A nanobody against an Alteromonas YqcC family protein

A tryptophan, set in a loop just beyond a helix, was the landmark of this site on a YqcC family protein from Alteromonas. Acidic side chains lay to either side of it in the sequence, and a further helical stretch offered aromatic residues and lysines. The binder was a nanobody. Every structure and binding effect described here came from computation rather than measurement.

Target sequence: MVNQVYQDMASAIETLVLLMDNEGLWPSTNSTDAEPSETALRSQVPFALDTMGFESWLAYVFIPKMKHILSAQMPIPSMSITPAAEQYFTQAPPAILDQLKTIDGLSSKANLNE

Starting nanobody: DVQLQASGGGSVQAGGSLRLSCVASQNLSLFTYMGWYRQVPGSQRERVALIEVRRTDYAGSVEGRFTISRDNAKNSIYLQMNNLKPEDSAVYYCRAFFLGYYWGQGTQVTVSS

Here is the predicted structure of the unmutated complex.
């Protein structure tokens, strides 16, 4: 049986995607300049802040990695994304910040139920 | 990692239709987006159609004639091409973004007048 926290996290990630899409923040590739370069994707700086905006990091890096982790039933990592979002996600919609808090909480729950 | 296999190309007379398919080795929900591109020899690849969460986008030259669609159960996207014109002749490629860029091998579409 799939762990309840995995199901809750999967739903939370999908909700984040829909919230970003509704706010016009889910990146579309109207041109190649909208996509991060291969170099930008290999950034070693937390949240890739040296190469892309926070909303781009969510769409191109964080969300795809989380979906992969969940689909492969890999261990959910400990994470604390909300403080970085409050600092670097300029004018983040409140609903998206609330969803990131939910995701942080689920990651904590996943790591305490060991 | 990600592998994409495009198929469905062929020869058709102007006004005809073709349906391209692209099968991915990964669940389509992992991709930030997928799309179809085409290339005529000597030119750069041009974007033909994109599909994201709920939105689709088309090059102006194909809008109203081409439709991109997705079947998550089959890990596939499609390009339905109607009312084909000789200028649609090209090698067509599917593309996906998942922590990087992945291209399928091309499939030739040839439209004769």
């Amino acid at each position: 049986m799939v762990n309840q926290v995995y199901q809750d996290m999967a739903s939370a990630i999908e909700t984040l995607v829909l919230l970003m899409d509704n706010e016009g923040l889910w990146p579309s590739t109207n041109s190649t300049d909208a996509e991060p370069s291969e170099t930008a994707l290999r950034s070693q700086v937390p949240f890739a802040l040296d190469t892309m905006g926070f909303e781009s990091w969510l769409a191109y890096v964080f969300i795809p990695k989380m979906k992969h982790i969940l689909s492969a039933q890999m261990p959910i990592p400990s994470m604390s994304i909300t403080p970085a979002a409050e600092q670097y996600f300029t004018q983040a919609p409140p609903a998206i910040l609330d969803q990131l808090k939910t995701i942080d909480g689920l990651s904590s729950k996943a790591n305490l139920n060991e | 990692d990600v592998q994409l296999q495009a198929s469905g190309g062929g020869s058709v007379q102007a006004g005809g239709s073709l349906r391209l398919s692209c099968v991915a080795s990964q669940n389509l929900s992992l991709f930030t987006y997928m799309g179809w591109y085409r290339q005529v020899p000597g030119s750069q690849r041009e974007r033909v159609a994109l599909i994201e969460v709920r939105r689709t986008d088309y090059a102006g030259s194909v809008e109203g004639r081409f439709t991109i669609s997705r079947d998550n159960a089959k890990n596939s996207i499609y390009l339905q091409m109607n009312n084909l014109k000789p200028e649609d002749s090209a090698v067509y490629y599917c593309r996906a973004f998942f922590l990087g860029y992945y291209w399928g091998q091309g499939t030739q579409v040839t439209v004769s007048s």

Numbering runs sequentially along each chain, not by an antibody scheme. The nanobody's CDR1 lay against the target's W26, Y60 and K67, its CDR2 faced the stretch from V17 to T29, and its CDR3 reached E35, L41 and the helix around P64. Each variant was built on, and compared with, the best design so far. Mutations always refer to the nanobody.

(1) T32A + Y33L changed neighbours in CDR1. T32 had rested against the target's W26 and Y60 and hydrogen-bonded to the backbone of A59, while Y33 had touched T29 and Y60 and hydrogen-bonded to E35. The modelled interaction got much weaker, and no reliable binding arrangement emerged. Losing the threonine hydroxyl, the aromatic ring or both could have been responsible.

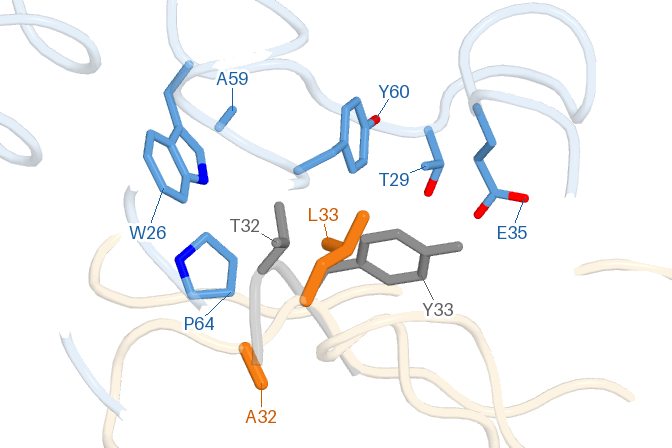
T32A + Y33L laid onto the earlier pose near target W26, E35, A59 and Y60, with old side chains gray, new ones orange and target residues blue. These views use one predicted model apiece and draw its polar contacts as dashes; the text goes by what most predictions agree on, which may be fewer bonds.

(2) E52R reversed a charge in CDR2, where the glutamate had touched only the target's S28. The variant was a better predicted binder and became the best design so far. Arginine kept that contact, reached W26 and hydrogen-bonded to the backbone of P27. Its length and its ability to donate hydrogen bonds probably suited this loop, since glutamate cannot normally donate to a backbone carbonyl.

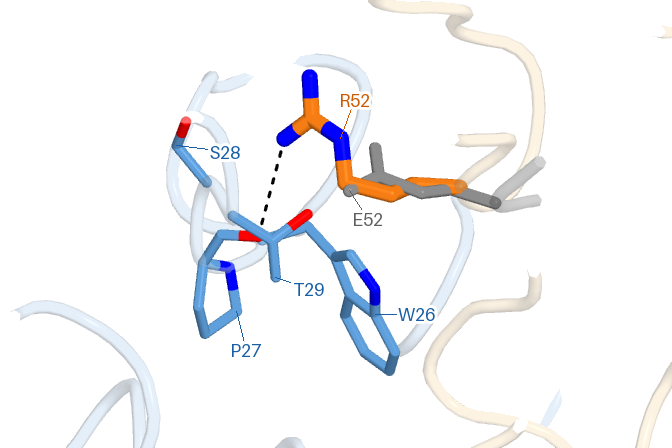
E52R beside target W26, P27 and S28.

(3) L30D + V53L altered hydrophobic residues in CDR1 and CDR2. L30 had leaned on the target's K67, and V53 had nestled among V17, D21 and W26. This pair was expected to hurt. D30 only grazed K67 despite their opposite charges, L53 retained just D21, and the nanobody's Y101 shifted its packing from E35 to P36. Poorer nonpolar contact at either mutated position could explain the loss.

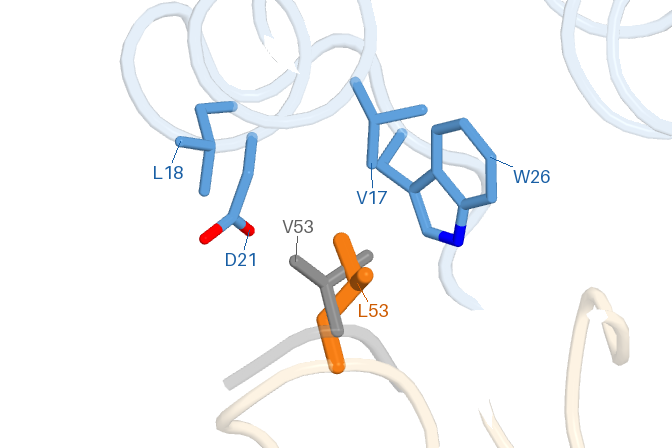
V53L with target V17, D21 and W26.

(4) T56S removed a methyl group from a CDR2 residue that had no lasting contact with the target. Predicted binding was essentially unchanged, and the mutation was not kept. Serine made no lasting contact either, so the methyl group apparently contributed little.

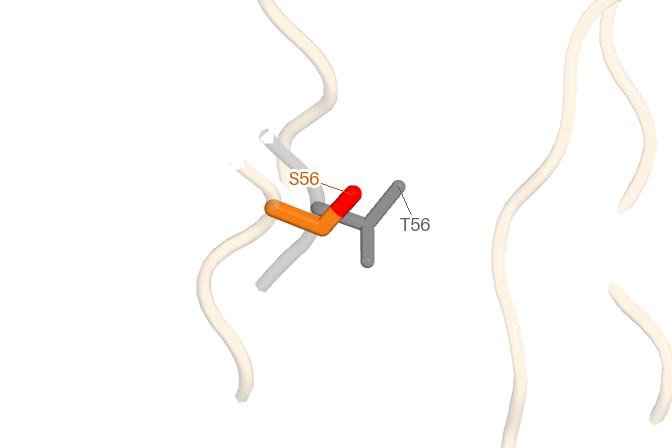
T56S, with no target residue near enough to be drawn.

(5) R52N + Y101R touched CDR2 and CDR3. R52 had contacted the target's W26, S28 and the P27 backbone, while Y101 had lain against E35 and hydrogen-bonded to the backbone of P36. The result was a far poorer predicted binder that could not be placed convincingly on the target. An arginine near E35 might look attractive, but any such benefit evidently failed to offset the combined changes.

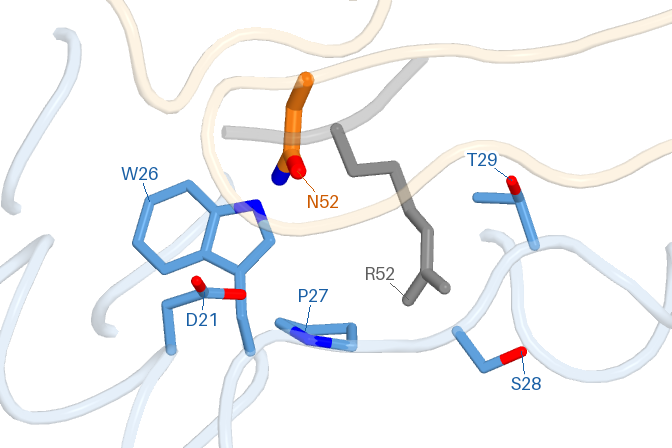
R52N laid onto the earlier pose, near target W26, P27 and S28.

(6) R55A + R95H replaced arginines in CDR2 and CDR3. R55 had formed a salt bridge with the target's D21 and a hydrogen bond to its backbone, and R95 had paired with E35. The modelled interaction got weaker. A55 had no steady partner, and H95, shorter and usually uncharged, merely brushed E35. The lost charge pairs were the likely cause, though their shares could not be separated.

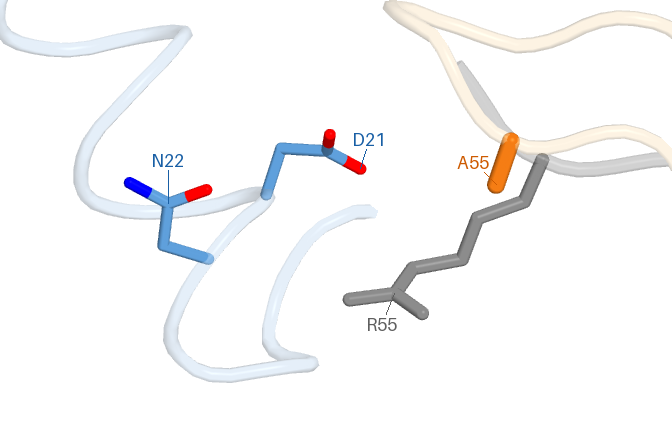
R55A near target D21 and N22.

(7) Y101K stood alone, replacing the CDR3 tyrosine that met the target's E35 and the P36 backbone. It was expected to hurt badly, and the complex had no dependable geometry. This single change suggested that the tyrosine's flat ring or its hydrogen bond mattered more than a positive charge near the acidic loop.

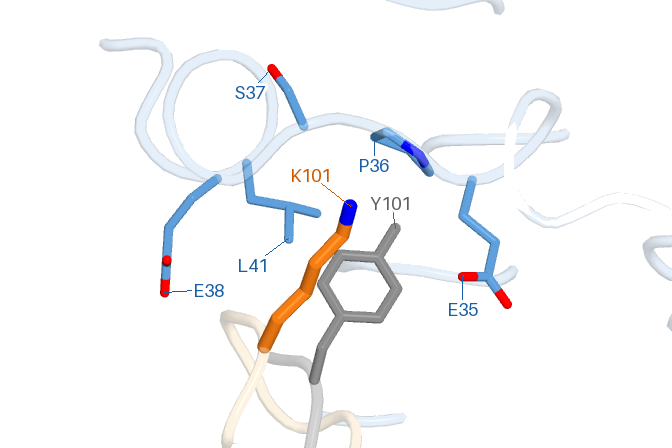
Y101K among target E35, P36, E38 and L41.

(8) R54L + R95Y exchanged arginines for uncharged side chains. R54 in CDR2 had touched the target's L18, formed a salt bridge with D21 and hydrogen-bonded to N22, while R95 had paired with E35. The modelled interaction became far weaker, with no credible placement of the nanobody. Neither replacement could make a salt bridge, which plausibly left both acidic residues less well matched.

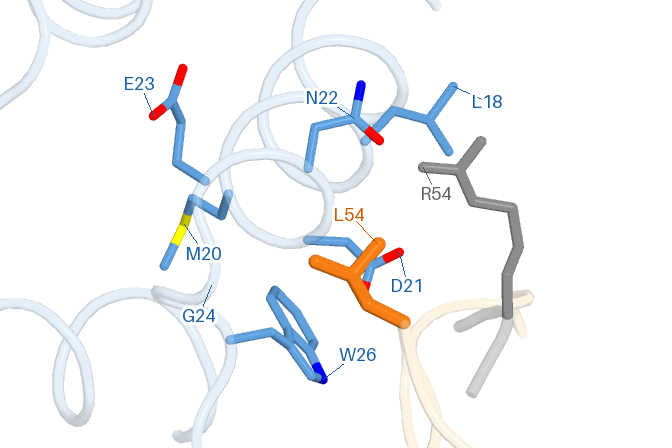
R54L laid onto the earlier pose, near target L18, D21 and N22.

(9) L30D + L99S made two leucines polar. L30 had contacted the target's K67, and L99 in CDR3 had covered P64, K65 and H68 on the same helix. This was a much poorer predicted binder, and its position on the target was uncertain. L30D had been less damaging in variant 3, with a different partner, which cast suspicion on L99S. Serine offers little surface for a proline ring or a lysine's carbon chain.

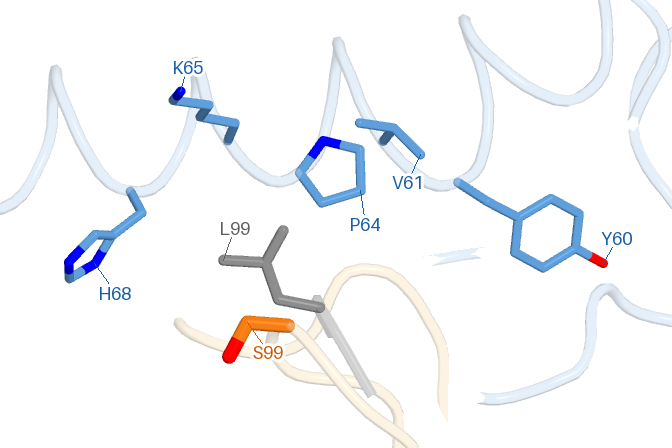
L99S facing target P64, K65 and H68.

(10) Y33F + G100N removed a hydroxyl in CDR1 and added a side chain in CDR3. Y33 had touched the target's T29 and Y60 and hydrogen-bonded to E35, whereas G100 had only skimmed E38 and L41. The modelled interaction got stronger, and both mutations were carried forward. F33 lay against E35 and Y60, and N100 made only glancing contact with E38. The nanobody's framework Y37 now hydrogen-bonded to E35, and Y101 gained packing against P36. Y37 may have taken over the lost hydroxyl's role, but neither mutation was tested alone.

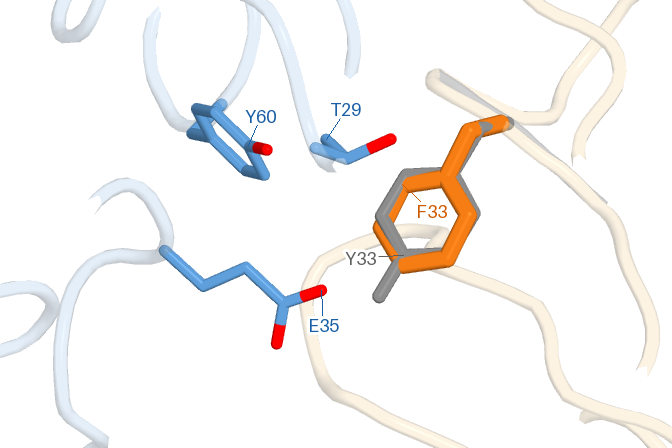
Y33F with target T29, E35 and Y60.

(11) R54I + R95W put hydrophobic side chains in place of R54, the partner of the target's D21 and N22, and R95, the partner of E35. The change was expected to hurt severely, and no trustworthy complex was obtained. As in variant 8, bulk seemed to be no substitute for charge, although the two positions had again changed together.

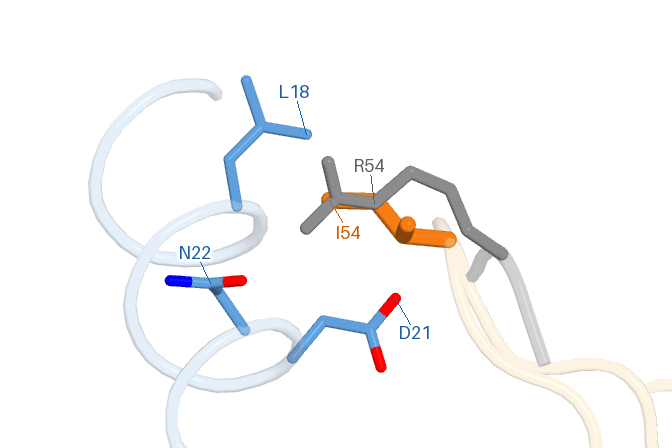
R54I near target L18, D21 and N22.

(12) L30Y + L99T revisited the leucines along the target's helix, L30 at K67 and L99 at P64, K65 and H68. A far poorer predicted binder resulted, without a well-defined binding mode. Threonine, like serine, is shorter and more polar than leucine and may have covered the helix badly. This pair alone could not reveal what Y30 contributed.

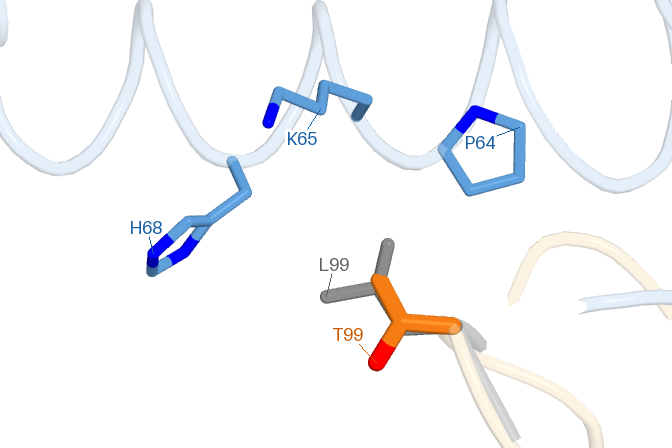
L99T facing target P64, K65 and H68.

(13) F97M + Y101A removed aromatic rings from CDR3. F97 had sat against the target's L41 and Y60, and Y101 against E35 and P36, with a hydrogen bond to the P36 backbone. The modelled interaction got much weaker, leaving the nanobody's placement unresolved. Given variant 7, losing Y101 may have been enough, so the effect of methionine at position 97 remained unknown.

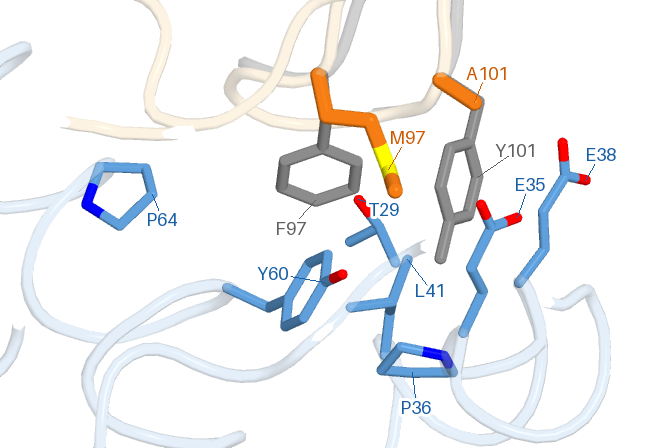
F97M + Y101A laid onto the earlier pose, near target E35, P36, L41 and Y60.

(14) R52N + R55A shortened two CDR2 arginines. R52 had engaged the target's S28 and the P27 backbone, and R55 had held D21 through both side chain and backbone. Together they were expected to hurt greatly, although a complex was still modelled. N52 kept the P27 hydrogen bond and touched W26 and T29, while A55 only grazed T29. The nanobody's T32 traded packing with A59 and Y60 for P27, its D57 met the target's N30, and its Y37 lost the bond to E35. The interface seemed to have shifted, so the cost probably extended beyond the missing salt bridge.

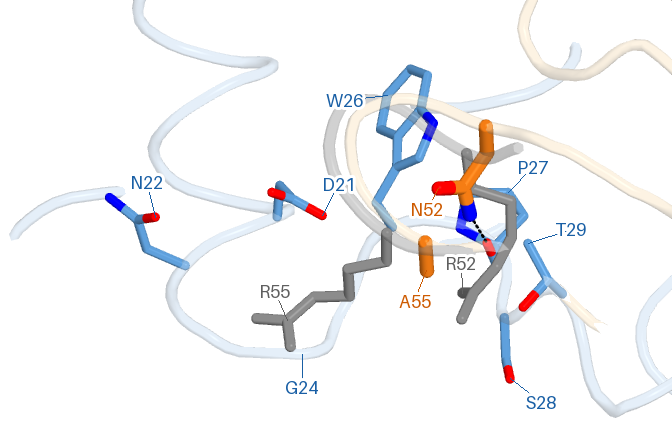
R52N + R55A near target D21, W26, P27, S28 and T29.

(15) R54N changed only the CDR2 arginine that paired with the target's D21 and hydrogen-bonded to N22. The variant was a much poorer predicted binder, with no convincing fit to the site. Asparagine can form hydrogen bonds but lacks arginine's reach and charge. Those properties appeared essential here, and their loss could also account for variants 8 and 11.

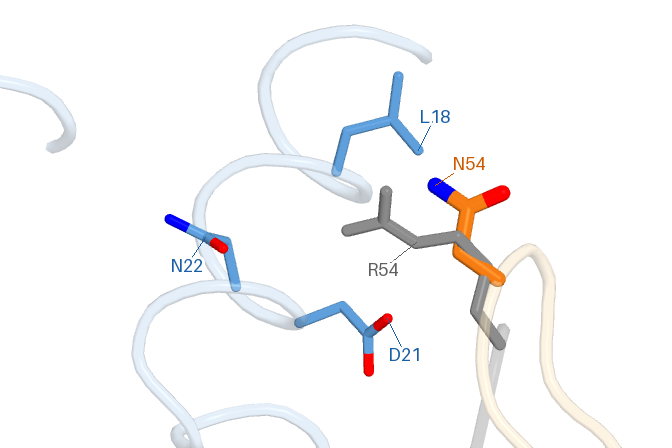
R54N near target L18, D21 and N22.

(16) L30N swapped the CDR1 leucine beside the target's K67 for a polar residue of similar size. The modelled interaction weakened sharply, and no dependable arrangement was found. Leucine had probably served as a nonpolar partner for the lysine's carbon chain. The contacts did not explain why this cost more than variant 3, which carried L30D in an earlier background.

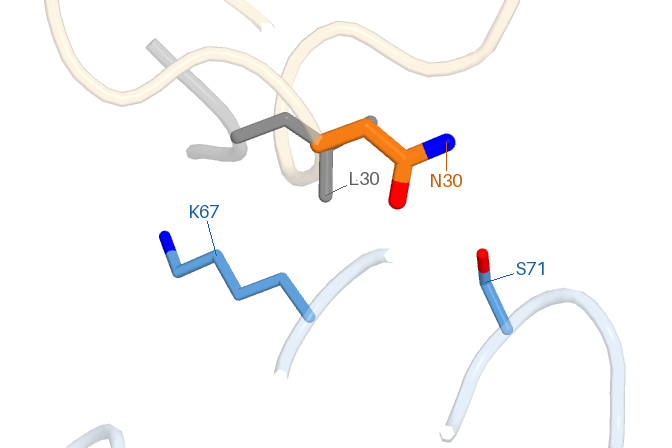
L30N near target K67 and S71.

(17) L30Y + D57E enlarged a residue in CDR1 and another in CDR2. L30 had touched the target's K67, while D57 had no persistent contact. The pair was expected to help, and both mutations were kept. Y30 spanned K67 and S71. E57, longer by one methylene, reached S28 and T29 and hydrogen-bonded to both the side chain and backbone of T29. Either could have supplied the gain. The tolerance of Y30 here also pointed to L99T as the likelier problem in variant 12.

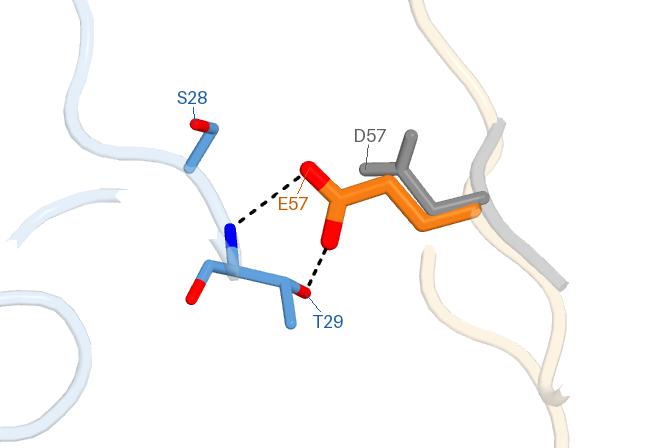
D57E beside target S28 and T29.

The best design overall was variant 17, carrying L30Y + Y33F + E52R + D57E + G100N. It was a far better predicted binder than the starting nanobody, and its interface was modelled with confidence.

Final nanobody: DVQLQASGGGSVQAGGSLRLSCVASQNLSYFTFMGWYRQVPGSQRERVALIRVRRTEYAGSVEGRFTISRDNAKNSIYLQMNNLKPEDSAVYYCRAFFLNYYWGQGTQVTVSS

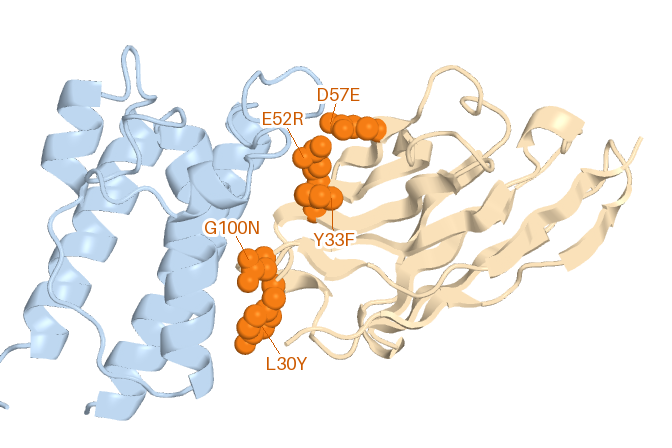
The whole final complex, with the target pale blue, the nanobody pale orange and side chains that differ from the start as orange spheres.

For this target, the predictions favored long, positive side chains opposite the acidic residues: the nanobody's R54 and R55 at the target's D21, and R95 at E35. Only R54 was tested alone. Along the target's W26 to T29 loop, they favored hydrogen-bonding side chains with enough reach, R52 and, less certainly, E57. They also favored tyrosine at nanobody position 101, against the target's E35 and P36.

Elsewhere the predictions favored nonpolar cover, with leucine or tyrosine at position 30 against the target's K67, and L99 over P64, K65 and H68. Evidence from paired mutations supported keeping T32 and V53 by the target's W26, and aromatic rings at 33 and 97 by its Y60. The changes to avoid were removing the interface arginines, placing small polar residues at 30 or 99, and trading Y101 for a positive charge merely because acidic residues lay nearby.